Mutating a minibinder against archaeal MoaE

The target was the archaeal molybdenum cofactor biosynthesis protein MoaE.

Target sequence: MRGGSLTGGDRVERCVITEKEIKGVVPPELLSGRVGAVVTFTGVVRGEEMGRRVRRMYIEAEEEGAVKSFVKIKEEAMERFGIEDMIIIHRVGYLKVGEAIVFIAALSSHREEGFRACRFAIDRLKEISPIWKKVYLEGGEQIWIENR

Starting binder: MAEISADYLEDDLNVEALDDLFSSFFDGYSTVTEVDVEFSDDYGRVTVKAEDEDDPDEAFILTVELFAAADDDS

Here is the predicted structure of the unmutated complex.
Amino acid sequence: MRGGSLTGGDRVERCVITEKEIKGVVPPELLSGRVGAVVTFTGVVRGEEMGRRVRRMYIEAEEEGAVKSFVKIKEEAMERFGIEDMIIIHRVGYLKVGEAIVFIAALSSHREEGFRACRFAIDRLKEISPIWKKVYLEGGEQIWIENR
Amino acid sequence: MAEISADYLEDDLNVEALDDLFSSFFDGYSTVTEVDVEFSDDYGRVTVKAEDEDDPDEAFILTVELFAAADDDS
Repeated sequence: MRGGSLTGGDRVERCVITEKEIKGVVPPELLSGRVGAVVTFTGVVRGEEMGRRVRRMYIEAEEEGAVKSFVKIKEEAMERFGIEDMIIIHRVGYLKVGEAIVFIAALSSHREEGFRACRFAIDRLKEISPIWKKVYLEGGEQIWIENR
Repeated sequence: MAEISADYLEDDLNVEALDDLFSSFFDGYSTVTEVDVEFSDDYGRVTVKAEDEDDPDEAFILTVELFAAADDDS
């Protein structure tokens, strides 16, 4: 059975956990005539932390819980801000410096609600999603990062 | 994409409006490291790269793309 039973996988999936590199693009078929603004947030792996070089990052998630939280966040954002659509993609596995950790897109008629929805989604994702990150520093030290 | 219909979004007025929204998004604790701006008659994009001092594992890229409302469903 496909591991993405919660995602369905029919067309463009909106709420995704993936091991694949995030491209950071909104599929053109989502840009309906009602969309006048797209606000996107892409979190990326930092190259340096407290004067130490970051070698790589490892991200793990409780996938079903994470996807469920993304769906909840999207539904709340759409209802609260009246946007047209939202995409939430989070990567798991090993990432190099500069690679995208998370991509959120808010598709809206106007820019203001897109900004608000995107900001809301990032904040909620960090607050409730079961995702954990470990940073590998130059010299071999490994640190698990706590999200709130 | 058709023309953006707001009052001359291509110049300072559009940039100022977006700057306020970007500033509220960052809440004053992010360090902006790069800004890129691209505008044409019917499309605008502003990309801001920043680092959050409170989130040591993350830098981020925020973009806003603006389109004229398309009416191409015929």

All structures and binding effects described here came from computation, not measurement.

The first variant made two binder mutations, Leu21→Ile and Asp57→Asn. Helical Leu21 had packed against target Arg111, Glu112 and Phe115, while loop residue Asp57 paired with target Lys133 and touched Ile145. The score was essentially unchanged, so the starting design remained the template. Ile21 kept only Phe115. Asn57 lost the salt bridge but added target Val135 and a backbone hydrogen bond to Arg46, so gains and losses may have cancelled.

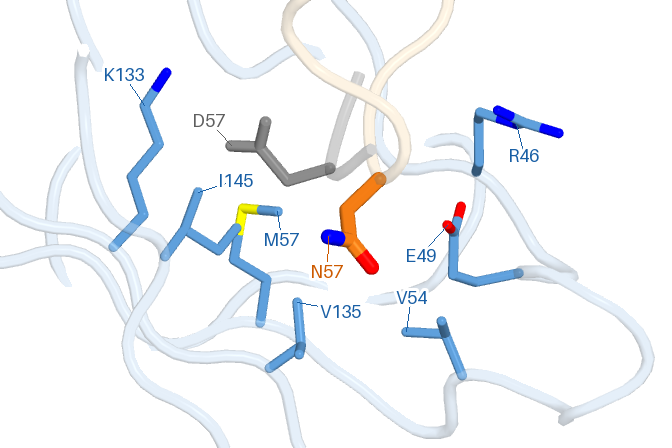
Asp57→Asn near target Arg46, Lys133, Val135 and Ile145, with the old side chain gray, the new one orange and target residues blue. In every panel, a dashed line is a polar contact in that particular model; the text follows the consensus of the predictions, so the two can differ.

Leu9→Ile, at a helix position with no steady target contact, came with Glu51→Gln, at a strand position salt-bridged to target Arg46. This variant also scored about level. Ile9 stayed out of the interface, Gln51 only grazed Arg46, and binder Glu58 lost its bridge to target Lys133. Neither charge pair seemed essential.

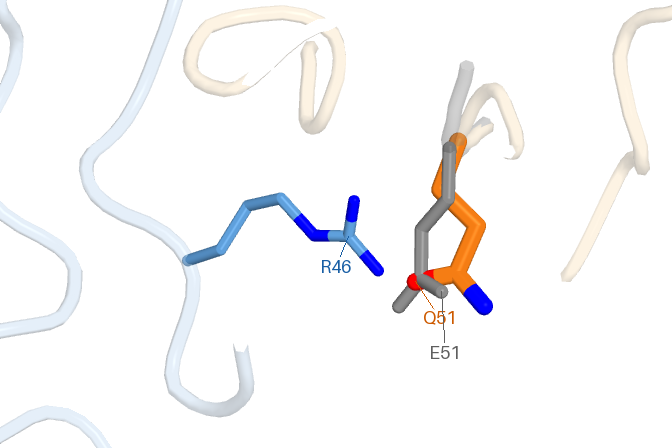
Glu51→Gln beside target Arg46.

Glu51→Asp shortened that same acid, and Glu65→Met changed a residue on the binder's third strand, backbone-bonded to target Val38. The score hardly moved. Asp51 still paired with Arg46 and Met65 kept the backbone bond, which probably explains the tolerance.

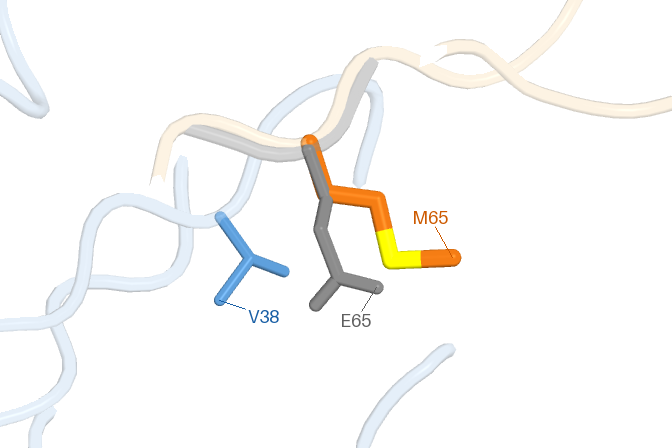
Glu65→Met next to target Val38.

Next came Leu18→Gly, in a loop that brushed target Arg111, and Glu65→Asn, opposite target Val38. By the score, the variant was inferior. The strand bond survived, but Gly18 made no steady contact and binder Leu21 lost Arg111. Glycine may have loosened the loop, or asparagine may have suited the strand poorly.

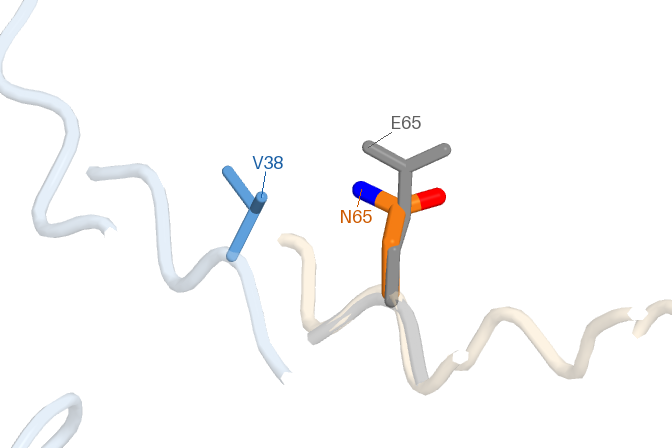
Glu65→Asn next to target Val38.

Leu21→Phe and Phe25→Glu both altered the binder's second helix. Leu21 had lain against target Arg111, Glu112 and Phe115, and Phe25 against Phe41, Phe115, Cys118 and Arg119. The result was inferior to the template. Phe21 reached only Phe115, and Glu25 merely skimmed Arg116 and Arg119. A carboxylate was probably a poor substitute for a ring on this largely nonpolar patch, even with arginines nearby.

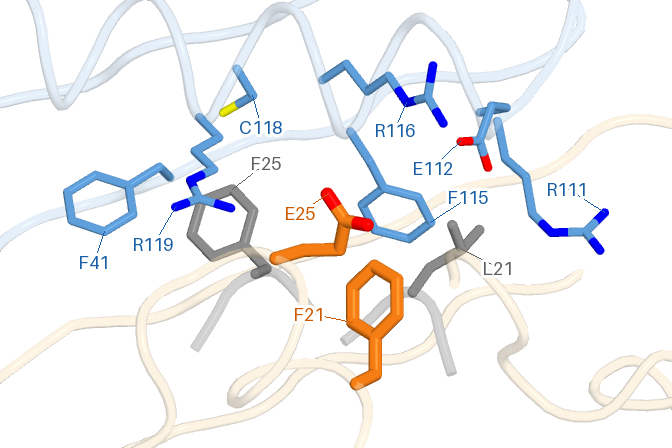
Phe25→Glu and Leu21→Phe around target Phe41, Arg111, Phe115 and Arg119.

Leu62→Tyr and Glu65→Leu both fell on the third strand, where Leu62 lightly touched target Val39, Thr40, Phe41 and Phe115, and Glu65 bonded to Val38. This pair was far inferior by the score, and no reliable binding pose emerged. Tyrosine might have crowded the interface, but there were no contacts to test that idea against.

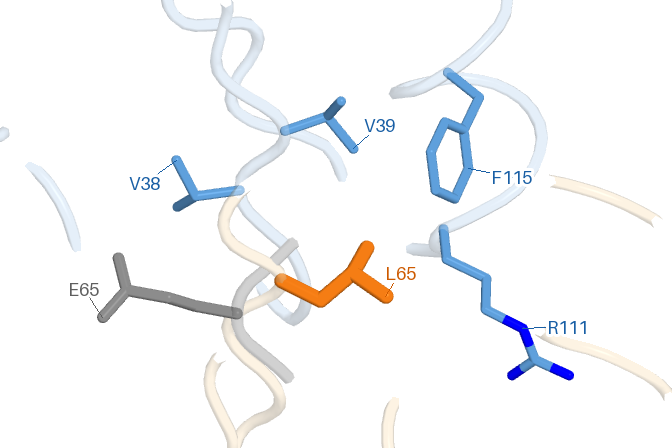
Glu65→Leu with target Val38, Val39, Arg111 and Phe115.

Phe25→Leu removed the ring from the patch around target Phe41, while Leu66→Val trimmed a strand residue touching target Ala37 and Arg111. The score marked this variant inferior. Leu25 retained only Phe115, Val66 retained only Arg111, and binder Phe22 slipped off Phe115. The smaller side chains likely left the interface underfilled.

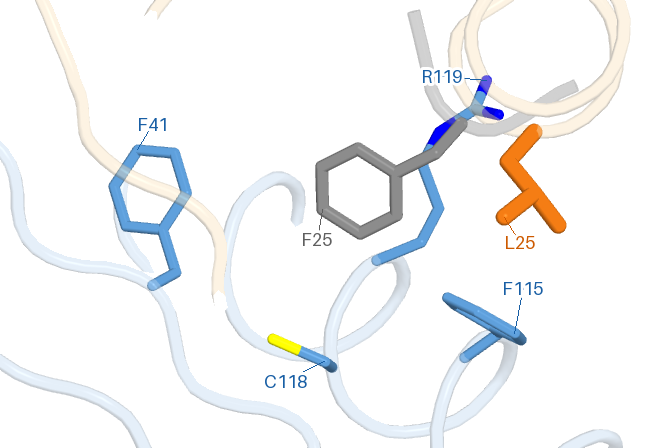
Phe25→Leu among target Phe41, Phe115, Cys118 and Arg119.

Leu21→Ile returned alongside Phe25→Trp, changing two helix residues that shared target Phe115. The variant roughly tied with the template. Ile21 again touched only Phe115. Trp25 gave up that contact but kept target Phe41, Cys118 and Arg119 and reached Ile122, suggesting that another large aromatic could do phenylalanine's job.

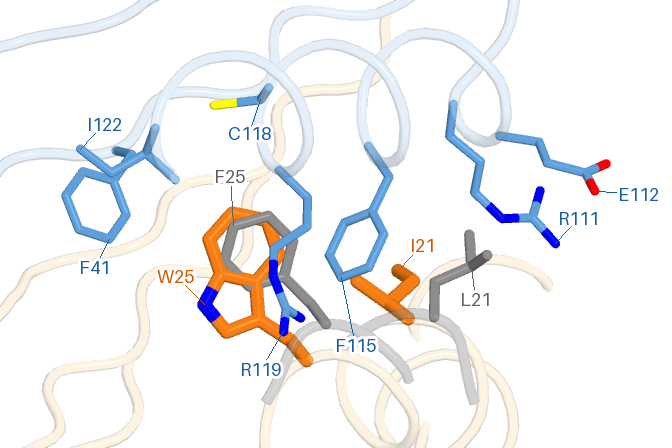
Phe25→Trp and Leu21→Ile near target Phe41, Phe115, Arg119 and Ile122.

Phe25→Ile, at the same patch, was combined with Phe67→Gly at the end of the third strand, where Phe67 packed against target Val38 and backbone-bonded to Gly36. The outcome was far inferior by the score, with no dependable placement of the binder. Losing two rings at once plausibly removed too much packing.

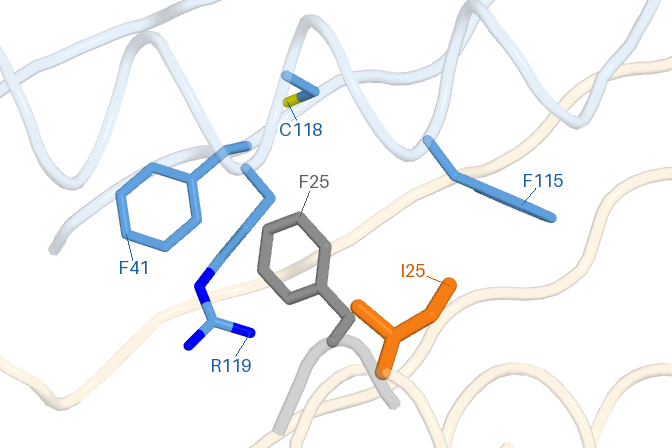
Phe25→Ile with target Phe41, Phe115, Cys118 and Arg119.

Leu21→Arg and Phe60→Lys introduced positive charges where Leu21 had met target Arg111, Glu112 and Phe115, and strand residue Phe60 had met target Phe41. By the score this was far inferior, and the model could not settle on a complex. Charges may have been costly against these aromatics, especially on a face already rich in arginine.

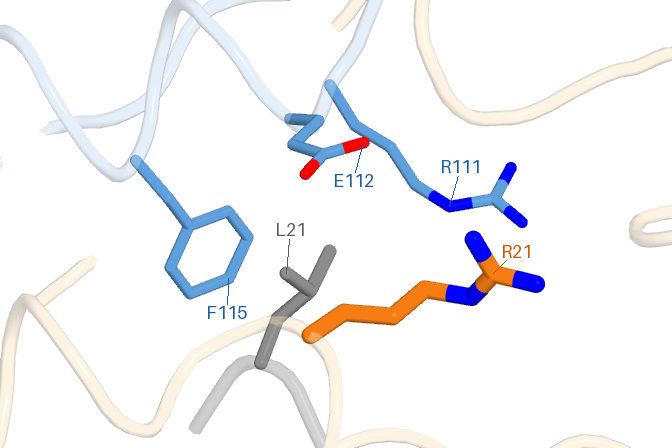
Leu21→Arg, overlaid on the template's pose, near target Arg111, Glu112 and Phe115.

Glu51→Leu replaced a salt-bridge partner of target Arg46, and Phe67→Val shrank the residue lying on target Val38. The variant proved inferior by the score. Leu51 still touched Arg46, while Val67 kept its backbone bond but lost Val38. Since glutamine had been tolerated at 51, the missing ring was the likelier cause, though it was not tested alone.

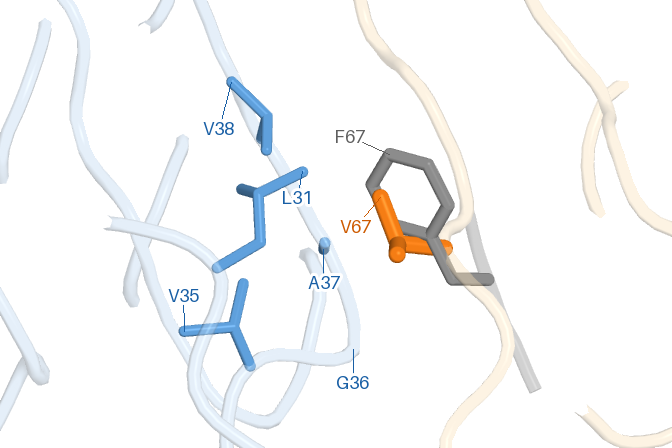
Phe67→Val near target Gly36, Ala37 and Val38.

Ser24→Leu changed a helix residue that had only brushed target Arg119, and Ala59→Ser a strand residue backbone-bonded to target Val44. This variant was superior by the score and became the template. Leu24 packed against target Arg116, Ser59 kept the strand bond, and binder Leu18 reached Phe115, although Phe25 lost a backbone hydrogen bond to Arg119. Broader helix packing was a plausible reason, but serine's share could not be separated.

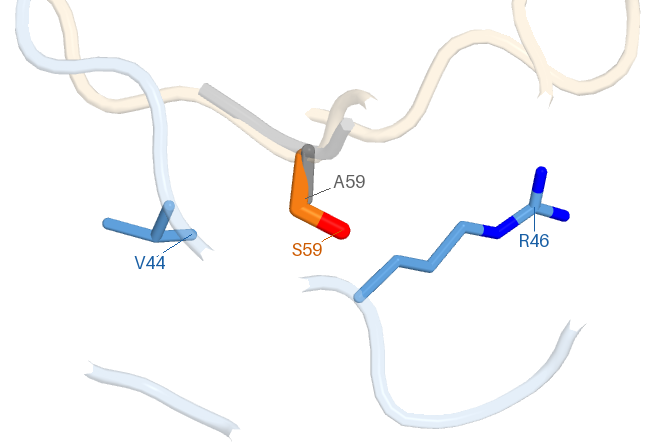
Ala59→Ser beside target Val44 and Arg46.

On that template, Phe22→Ile changed a helix residue resting on target Phe115, and Glu53→Met a loop residue in slight contact with target Arg46. The pair scored as inferior. Neither new residue held a steady contact, and binder Leu18 and Leu21 lost packing too. Phe22's ring may have helped seat the whole helix.

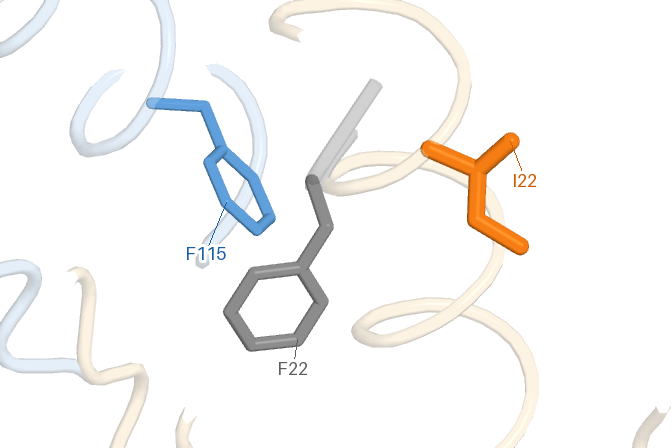
Phe22→Ile beside target Phe115.

Leu21→Asn and Asp57→Val revisited the leucine on target Arg111, Glu112 and Phe115 and the aspartate by target Lys133 and Ile145. The score was superior, and this became the template, with Leu24 and Ser59 retained. Asn21 touched only Phe115. Val57 gave up the salt bridge but packed against target Glu49, Met57, Val135 and Ile145 and backbone-bonded to Arg46. That largely nonpolar nook likely suited valine better than a polar residue, though neither mutation was tried alone.

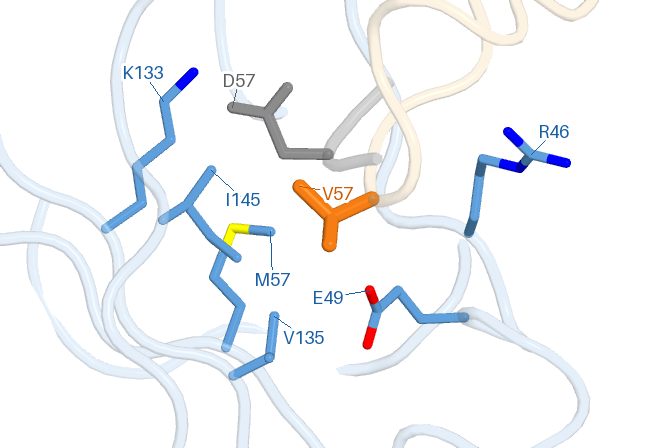
Asp57→Val among target Arg46, Glu49, Met57, Val135 and Ile145.

Phe25→Met was then paired with Glu65→Ile. In this template Phe25 touched target Phe41, Cys118 and Arg119, and Glu65 still bonded to target Val38. The variant came out far inferior by the score. Met25 reached Phe115, Cys118 and Arg119 but not Phe41, and Ile65 kept the backbone bond. Losing the ring's contact with Phe41 may have mattered, but the contacts hardly explained so large a drop.

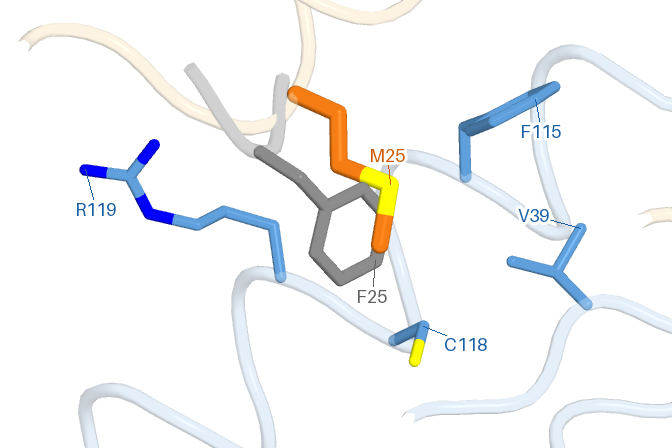
Phe25→Met, with the old binder overlaid on the new pose, near target Phe115, Cys118 and Arg119.

Glu65→Ile was also tried with Phe67→Gly, at strand positions backbone-bonded to target Val38 and Gly36 respectively. Again the score was far inferior. Both bonds persisted, but the ring's packing on Gly36 vanished and binder Leu62 lost target Phe41. Glycine may have frayed the strand's end, although isoleucine could also have contributed.

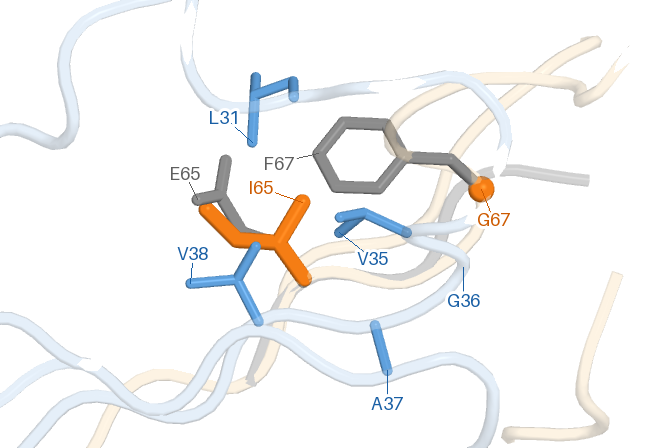
Phe67→Gly and Glu65→Ile along target Gly36, Ala37 and Val38.

Pro56→Gly changed a loop residue touching target Glu49, and Glu58→Gln neutralized a strand residue that touched target Ile101 and paired with Lys133. Far inferior by the score, this variant yielded no trustworthy pose. A floppier loop and a lost charge could each have unsettled the region around binder Val57.

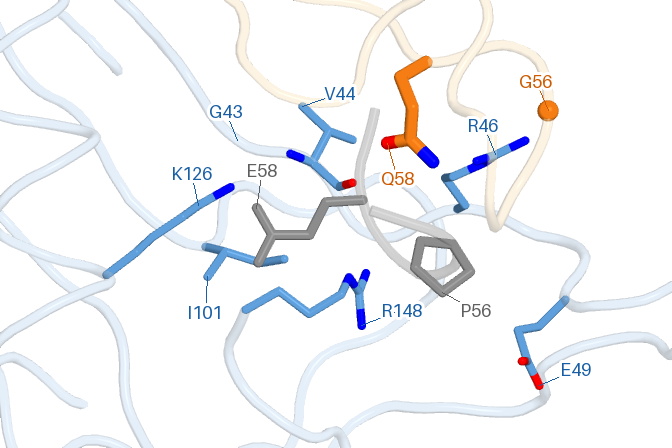
Glu58→Gln and Pro56→Gly, overlaid on the template's pose, near target Arg46, Glu49, Ile101 and Lys126.

Asp19→Lys reversed a loop charge with no steady target contact, and Phe60→Tyr added a hydroxyl to a ring touching target Phe41. This was inferior by the score. Lys19 made no steady contact and Tyr60 kept Phe41, but binder Leu24 lost target Phe115 and Arg116. The helix may have shifted, though the contacts did not show which mutation was responsible.

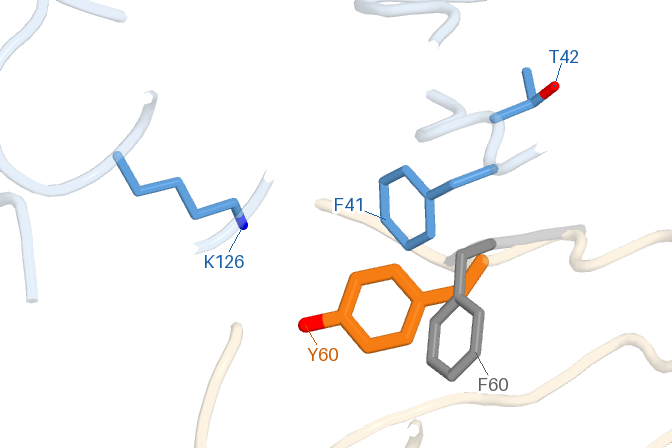
Phe60→Tyr near target Phe41, Thr42 and Lys126.

The best design overall therefore carried Leu21→Asn, Ser24→Leu, Asp57→Val and Ala59→Ser. It was far superior to the start by the score, and its interface was predicted with confidence.

Final binder: MAEISADYLEDDLNVEALDDNFSLFFDGYSTVTEVDVEFSDDYGRVTVKAEDEDDPVESFILTVELFAAADDDS

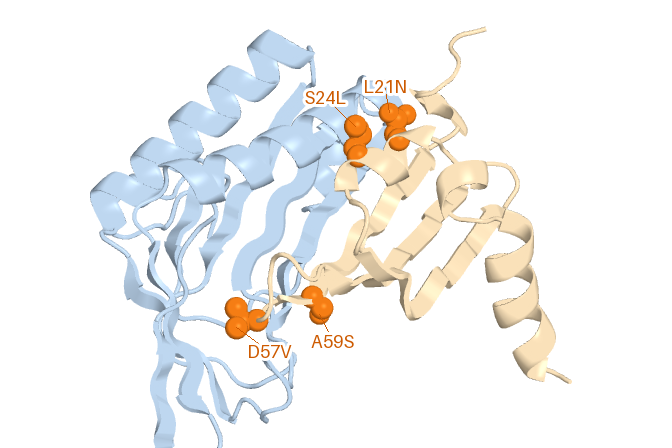
The whole final complex, with the target pale blue, the binder pale orange and side chains that differ from the start as orange spheres.

For this target, the predictions favor a strand that pairs through the backbone of binder residues 59, 61, 63, 65 and 67 with target Val44, Thr42, Thr40, Val38 and Gly36. They favor nonpolar side chains along it: phenylalanine at 60 and leucine at 62 against target Phe41, valine at 64 against Val39 and Phe115, leucine at 66 against Ala37 and Arg111, and phenylalanine at 67. Glutamate or methionine was acceptable at 65, whereas variants with asparagine, leucine or isoleucine there were inferior.

On the binder's helix, they favor a large aromatic at 25 against target Phe41, Cys118 and Arg119, with phenylalanine at 22 and leucine at 24 around Phe115. Position 21 accepted isoleucine or asparagine. Around the loop, they favor valine at 57 against target Met57, Val135 and Ile145, flanked by the binder's Pro56 and Glu58, while the salt bridge from 51 looked optional.

Since mutations always came in pairs, these preferences are inferences. The changes to avoid, by the same predictions, are glycine in the contacting loops or strand, new charges against the target's aromatic patch, and non-aromatic replacements for the binder's interface phenylalanines.